The binder covered a sheet face of an archaeal MoaD family protein, where exposed phenylalanines and leucines formed a hydrophobic patch bordered by loops and charged side chains.

Target sequence: MGVHVMVKVKVKFFASLRDKYKVREVEVDCDGGLESLMHSLDSKVKGVRRDLFDDEKRTVKDNVLFLLNGVNVKTMKEPIRFKDGDIVSIFPPIAGG

Starting minibinder, 88 residues: ESLLELLNFNNLSREEIKRILRAAYEAYQKDDPEEIEEVLRRMLGVSPDGFKFLMEYAGGDEEKVRRFIDSMAERIYNYREEIRKRLQ

Computed backbone of the complex, before any changes:
């Protein structure tokens, strides 16, 4: 048992995000919190935090679909706590039109 | 696919299902079968074959595509809600 409990999360990008970041998925280590995940993700995929995270609200931007194991995190009653093996799927904002 | 996996998607709104289906359409246009499979089968529990048939039938007509996606999202939402009720 380590002093820090780090969890490994697989983050999958879909649609235009794959084109923008040139990657389909990455694995990141985090402490289980959303901000920790976004920080680790941004270190591997530059610009992802600015694009997808709302720093003032400390959550994902309203227009981003962020699924944790198929569940939209904005409908969850409790703060996000990632577990080892979790899969995050991210879809870009809907284009205006 | 297990019904319990479908229940994990029961908190998706019609609008969220449409966003996922739109992503599948973009993957279809790019001929990306891995993304189509991931988006449709693993996320929504929908066979890619039926989706591909409707997109081919639309023939690239974006208005037909929009109408097919709207209709599919409604049917998928209702089906998942019915399964949810039966499992409770």
């Amino acid at each position: 048992m380590g002093v820090h409990v780090m969890v490994k999360v697989k983050v999958k990008f879909f649609a235009s995000l794959r084109d923008k970041y040139k990657v389909r998925e990455v694995e990141v280590d985090c402490d289980g919190g959303l901000e920790s995940l976004m920080h680790s993700l941004d270190s591997k995929v530059k610009g992802v935090r600015r694009d997808l995270f709302d720093d003032e609200k400390r959550t994902v931007k309203d227009n981003v679909l962020f699924l944790l194991n198929g569940v939209n995190v904005k409908t969850m009653k409790e703060p996000i706590r990632f577990k080892d093996g979790d899969i995050v799927s991210i879809f870009p904002p809907i284009a205006g039109g | 696919e297990s019904l319990l996996e479908l229940l994990n998607f029961n908190n998706l709104s019609r609008e969220e299902i449409k966003r996922i289906l739109r992503a599948a359409y973009e993957a279809y246009q790019k001929d990306d079968p891995e993304e189509i499979e991931e988006v449709l089968r693993r996320m929504l529990g929908v066979s890619p074959d039926g989706f591909k048939f409707l997109m081919e039938y639309a023939g690239g007509d974006e208005e037909k595509v929009r109408r097919f996606i709207d209709s599919m999202a409604e049917r998928i939402y209702n089906y998942r809600e019915e399964i949810r009720k039966r499992l409770q």

Binder helices 2 and 3 lay across target Phe14, Leu65 and Phe91, with salt bridges to target Lys12, Arg18, Asp19 and Arg24 at the rim. All structures and outcomes were computed, and none was measured in the laboratory. Each candidate was made from, and compared with, the best design so far, termed the incumbent.

## Candidate 1: Val39

For the binder carrying Val39→Ala, predicted association was strongly disfavored relative to the incumbent. Val39, on helix 3, had rested against target Phe14 and Phe91, and the mutant could not be placed reliably. Alanine was probably too small to fill this space.

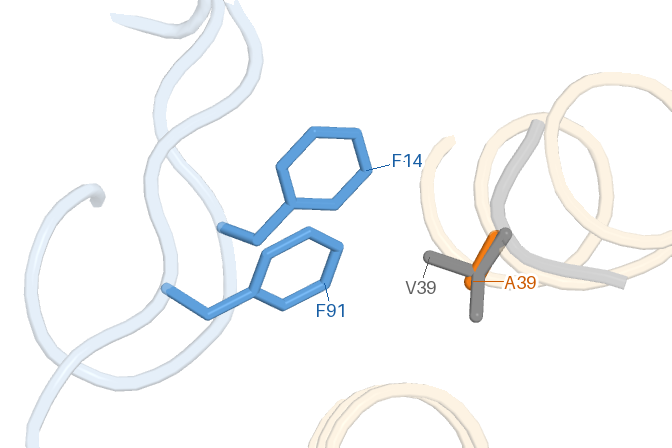
Val39→Ala beside target Phe14 and Phe91, with the old side chain gray, the new one orange and target residues blue. Dashes in these pictures mark polar contacts in a single prediction; the discussion ignores those that don't recur across predictions.

## Candidate 2: Asp32 and Met43

When Asp32→Pro and Met43→Tyr were introduced, the modelled complex was far weaker. Loop residue Asp32 had paired with target Arg18 and Arg24, while Met43 had covered both central phenylalanines. No dependable arrangement emerged, and lost charge, a constrained loop or tyrosine's bulk could each have been responsible.

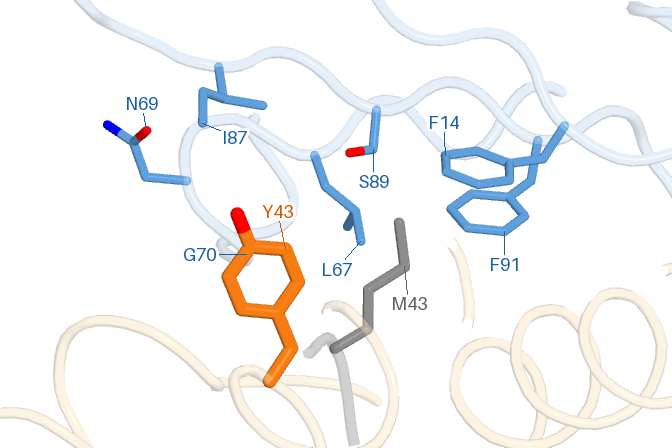
Met43→Tyr near target Phe14, Leu67 and Phe91.

## Candidate 3: Arg19 and Glu35

With Arg19→Gln and Glu35→Ala, the binder was predicted to grip much worse. Gln19 preserved arginine's contacts. Ala35, however, gave up a salt bridge to target Arg18, a hydrogen bond to the Ala15 backbone and packing against Phe14, making it the likelier cause.

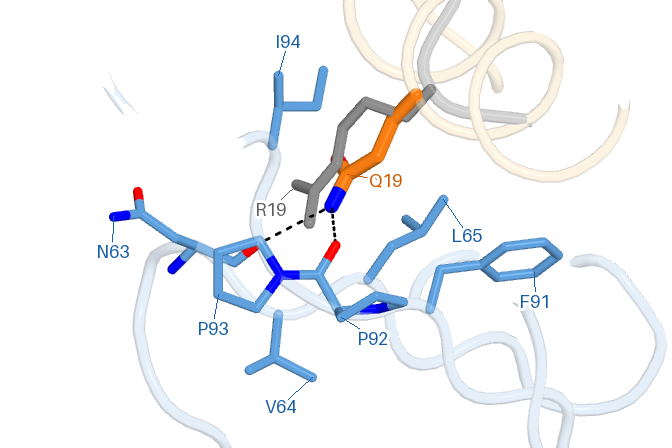
Arg19→Gln among target Asn63, Leu65, Pro92 and Ile94.

## Candidate 4: Lys30

The computed outcome for Lys30→Leu was a large loss. Lys30, on helix 2, had formed a salt bridge with target Asp19, which leucine could not replace. The binder's position became uncertain, suggesting that this pair helped anchor it.

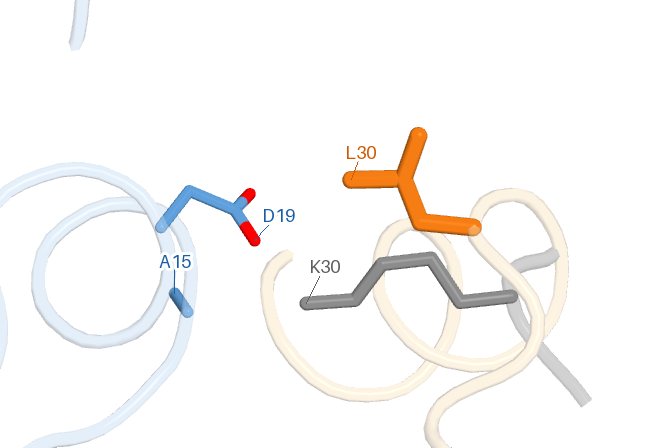
Lys30→Leu, overlaid on the earlier pose, near target Ala15 and Asp19.

## Candidate 5: Arg19

Incorporating Arg19→Gln alone was predicted to boost affinity. Glutamine kept the hydrogen bonds to the backbone of target Asn63 and Pro92 and the packing against Leu65 and Ile94. Further along helix 2, binder Arg22 now met target Ile94, and binder Glu26 bonded to the target Ser16 backbone, perhaps because the helix seated better. The mutation was carried forward, and the result implicated Glu35→Ala in candidate 3's loss.

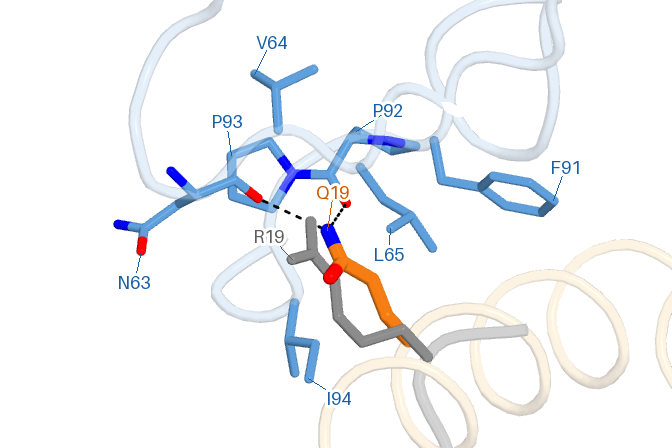
Arg19→Gln with target Asn63, Leu65, Pro92 and Ile94.

## Candidate 6: Glu16 and Lys52

For the binder carrying Glu16→Asp and Lys52→Ile, predicted association was favored over the incumbent. Asp16, on helix 2, touched target Leu65 and hydrogen-bonded to Asn72 just as glutamate had, while position 52, on helix 4, had no lasting target contact in either form. The contacts did not explain the gain, and both mutations were retained without either being tested alone.

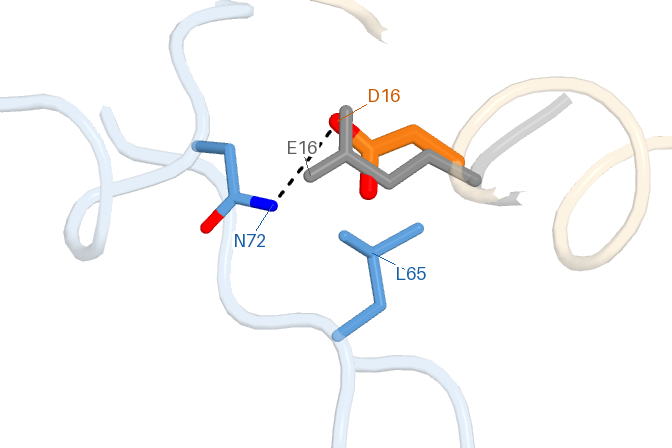
Glu16→Asp beside target Leu65 and Asn72.

## Candidate 7: Tyr28 and Val39

When Tyr28→Arg and Val39→Ala were introduced, the predicted complex was much weaker. Neither residue at position 28 engaged the target steadily. Ala39 lost target Phe91 and only grazed Phe14, while binder Met43 parted from target Phe14 and Leu67 and binder Glu26 lost its hydrogen bond, suggesting a broadly loosened interface.

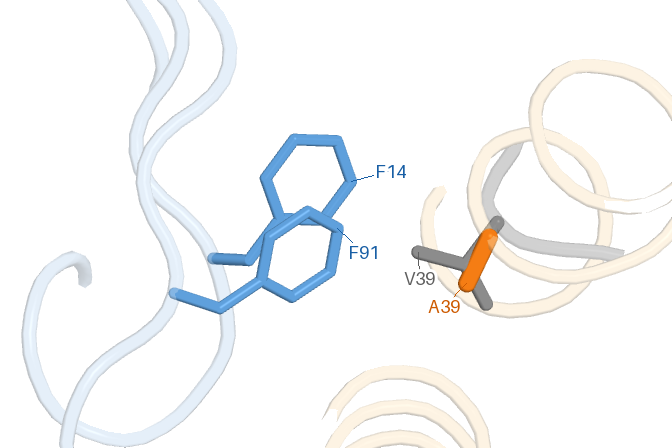
Val39→Ala with target Phe14 and Phe91.

## Candidate 8: Asp32

With Asp32→Val, the binder was expected to hold the target less well. The loop's salt bridge to target Arg24 disappeared, as did the contact between binder Met43 and target Leu67. A nonpolar side chain apparently offered little to this basic edge.

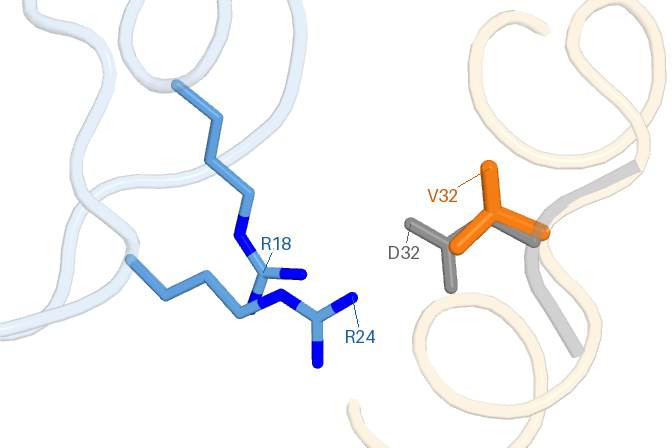
Asp32→Val near target Arg18 and Arg24.

## Candidate 9: Ile20 and Glu35

The modelled outcome for Ile20→Glu with Glu35→His was a heavy loss, with no reliable binding geometry. Ile20 had sat against target Leu65 and Phe91, where a carboxylate would be costly to bury, and histidine removed the negative charge facing target Arg18. Either change might have sufficed.

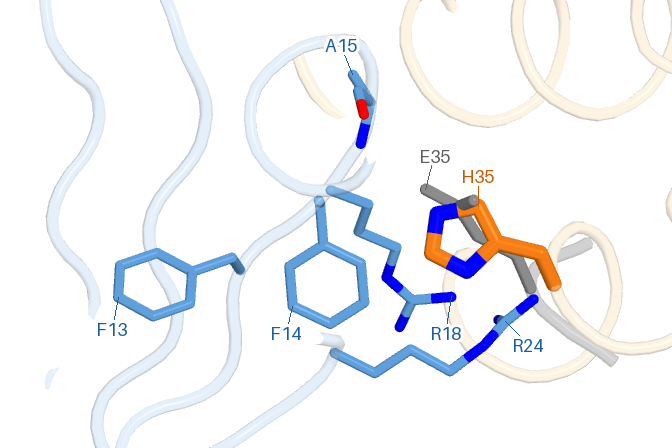
Glu35→His, overlaid on the earlier pose, near target Phe14, Ala15 and Arg18.

## Candidate 10: Val39 and Lys64

Incorporating Val39→Ala and Lys64→Leu reduced predicted affinity. Ala39 still met target Phe14 but no longer reached Phe91, although binder Met43 gained a contact with target Ser89. Position 64, on helix 5, had no persistent target contact before or after, so thinner central packing seemed the likelier explanation.

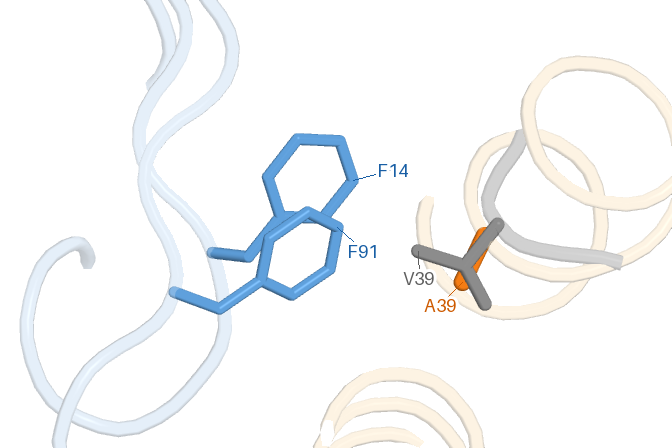
Val39→Ala near target Phe14 and Phe91.

## Candidate 11: Val39

For the binder carrying Val39→Ala alone, computed association was disfavored relative to the incumbent. Ala39 lost target Phe91 and merely brushed Phe14, and binder Met43 lost target Phe14 and Leu67. Valine thus appeared to support its neighbor's packing as well as its own. The steeper loss in candidate 7 hinted at an added cost from Tyr28→Arg.

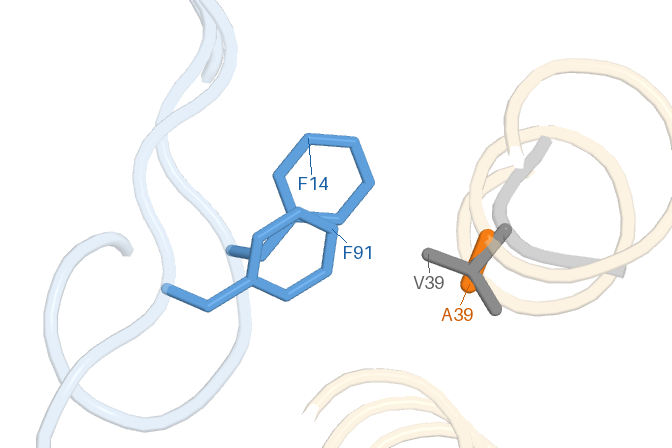
Val39→Ala facing target Phe14 and Phe91.

## Candidate 12: Leu12 and Ile20

When Leu12→Gln and Ile20→Leu were introduced, the modelled complex was far weaker and its arrangement uncertain. Loop residue Leu12 had only skimmed target Leu67, Gly70 and Asn72, whereas Ile20 had pressed against target Leu65 and Phe91. Isoleucine's branching may have mattered, but the two effects were not separated.

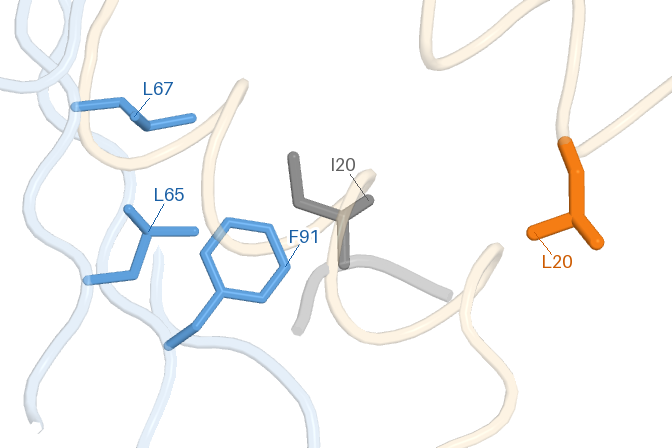
Ile20→Leu, overlaid on the earlier pose, with target Leu65, Leu67 and Phe91.

## Candidate 13: Arg22

With Arg22→Ile, the binder was predicted to grip about as well as the incumbent, which was retained. Both side chains lay against target Ile94, suggesting that this contact relied on aliphatic carbons more than on charge.

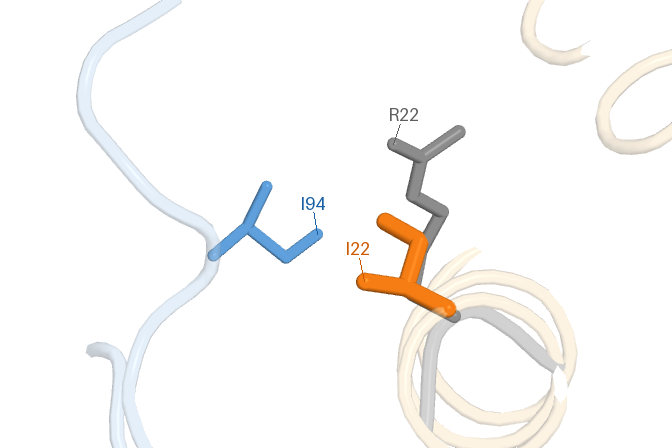
Arg22→Ile beside target Ile94.

## Candidate 14: Glu26 and Glu35

The predicted outcome for Glu26→Tyr with Glu35→Leu was a loss. Tyr26 exchanged the hydrogen bond to target Ser16 for one to Asp19 and lay along Ala15, Ser16 and Asp19. Leu35 still touched target Phe14 and Arg18 but made neither of glutamate's polar interactions. Binder Glu38, Val39 and Met43 also lost target Arg18, Phe91 and Leu67, respectively. The added packing apparently could not offset these losses.

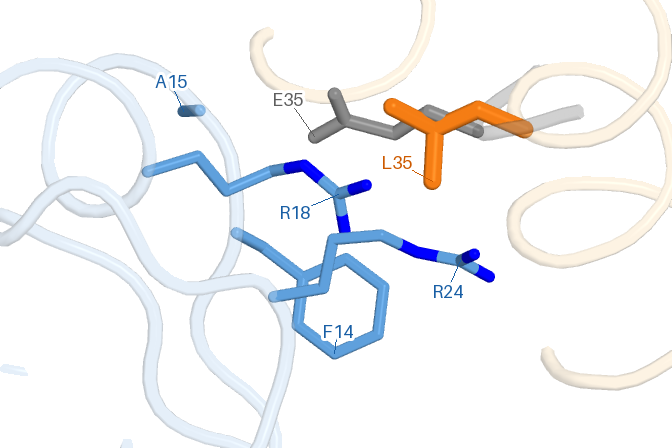
Glu35→Leu among target Phe14, Ala15, Arg18 and Arg24.

## Candidate 15: Asn10 and Glu38

Incorporating Asn10→Tyr and Glu38→Asp sharply reduced computed affinity. Loop position 10 lost its slight contact with target Gly70 and Val71. Asp38 kept the salt bridges to target Lys12 and Arg18 and the contact with Phe14, but binder Val39 left target Phe91. The shorter acid may have shifted helix 3, though these modest changes did not fully explain so large a loss.

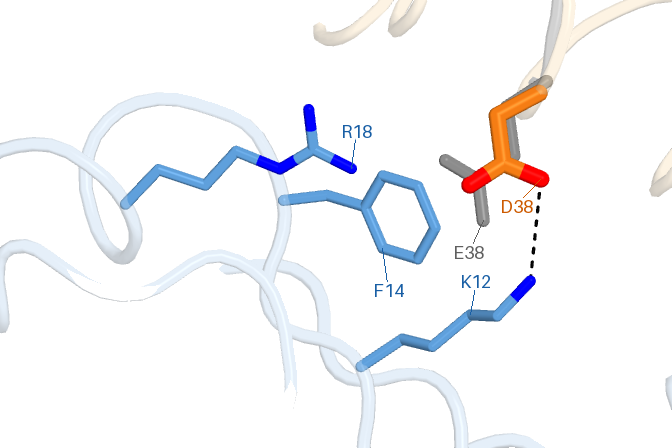
Glu38→Asp with target Lys12, Phe14 and Arg18.

## Candidate 16: Gln19

For the binder carrying Gln19→Asn, predicted association was strongly disfavored. Asn19 still touched target Leu65 and Ile94 but lost both backbone hydrogen bonds, and binder Arg22 separated from target Ile94. Since arginine and glutamine had each made those bonds, asparagine was probably too short.

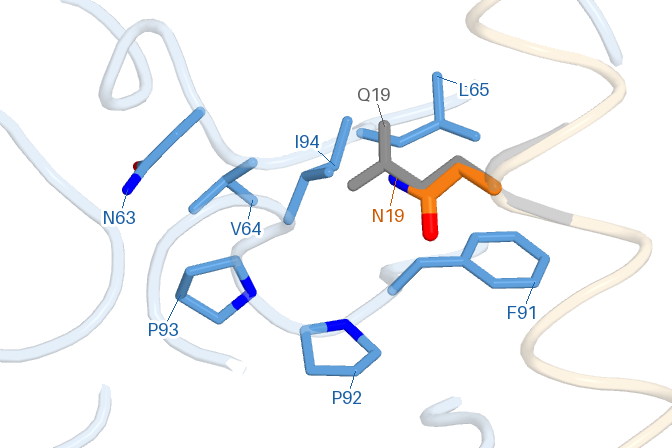
Gln19→Asn among target Asn63, Leu65, Pro92 and Ile94.

## Candidate 17: Met43

When Met43→Val was introduced, the modelled complex was about as tight as before. Valine kept target Phe91 while relinquishing Phe14 and Leu67, and binder Glu38 came near the like-charged target Glu25. Methionine's longer reach seemed dispensable, but the mutation was not adopted.

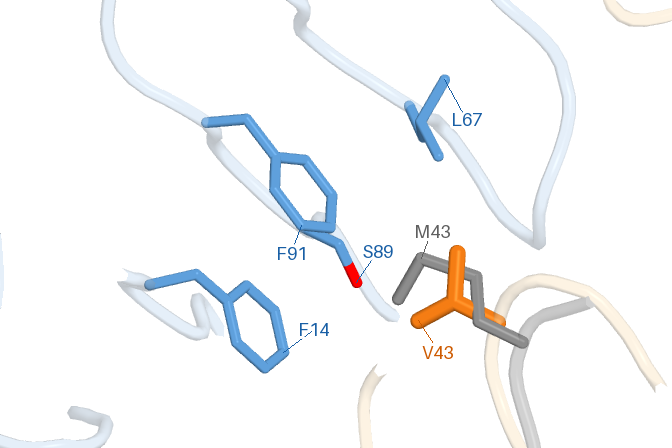
Met43→Val near target Phe14, Leu67, Ser89 and Phe91.

## The final design and the target's preferences

Candidate 6, carrying Glu16→Asp, Arg19→Gln and Lys52→Ile, was best overall and was predicted to bind far better than the starting design, with a confidently modelled interface.

Final sequence: ESLLELLNFNNLSREDIKQILRAAYEAYQKDDPEEIEEVLRRMLGVSPDGFIFLMEYAGGDEEKVRRFIDSMAERIYNYREEIRKRLQ

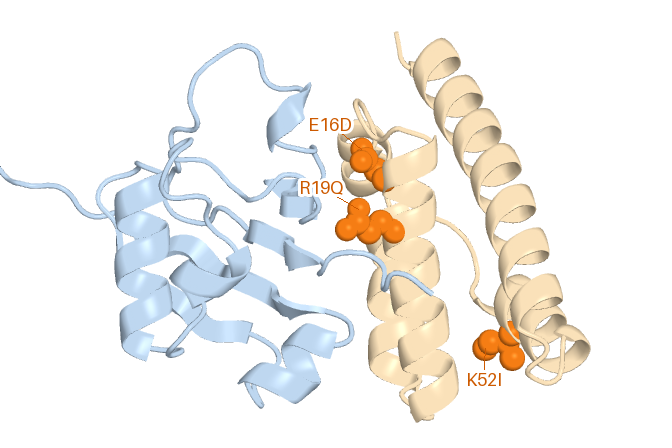
The final complex, with the target pale blue, the binder pale orange and side chains differing from the start as orange spheres.

The predictions favored a hydrophobic center, with binder Ile20, Ala23, Val39 and methionine or valine at 43 covering target Phe14, Leu65 and Phe91. Around it they favored complementary charges: binder Lys30 against target Asp19, and binder Asp32, Glu35 and Glu38 against the target's Arg24, Arg18 and Lys12. Binder position 19 did best as glutamine, long enough to reach the target backbone. Binder Asp16 and Glu26 supplied further hydrogen bonds, and position 22 accepted arginine or isoleucine.

The predictions disfavored shrinking Val39 or Gln19 and removing the charge at binder positions 30, 32 or 35. Replacing Ile20 or shortening Glu38 also appeared risky, although that evidence came only from paired mutations.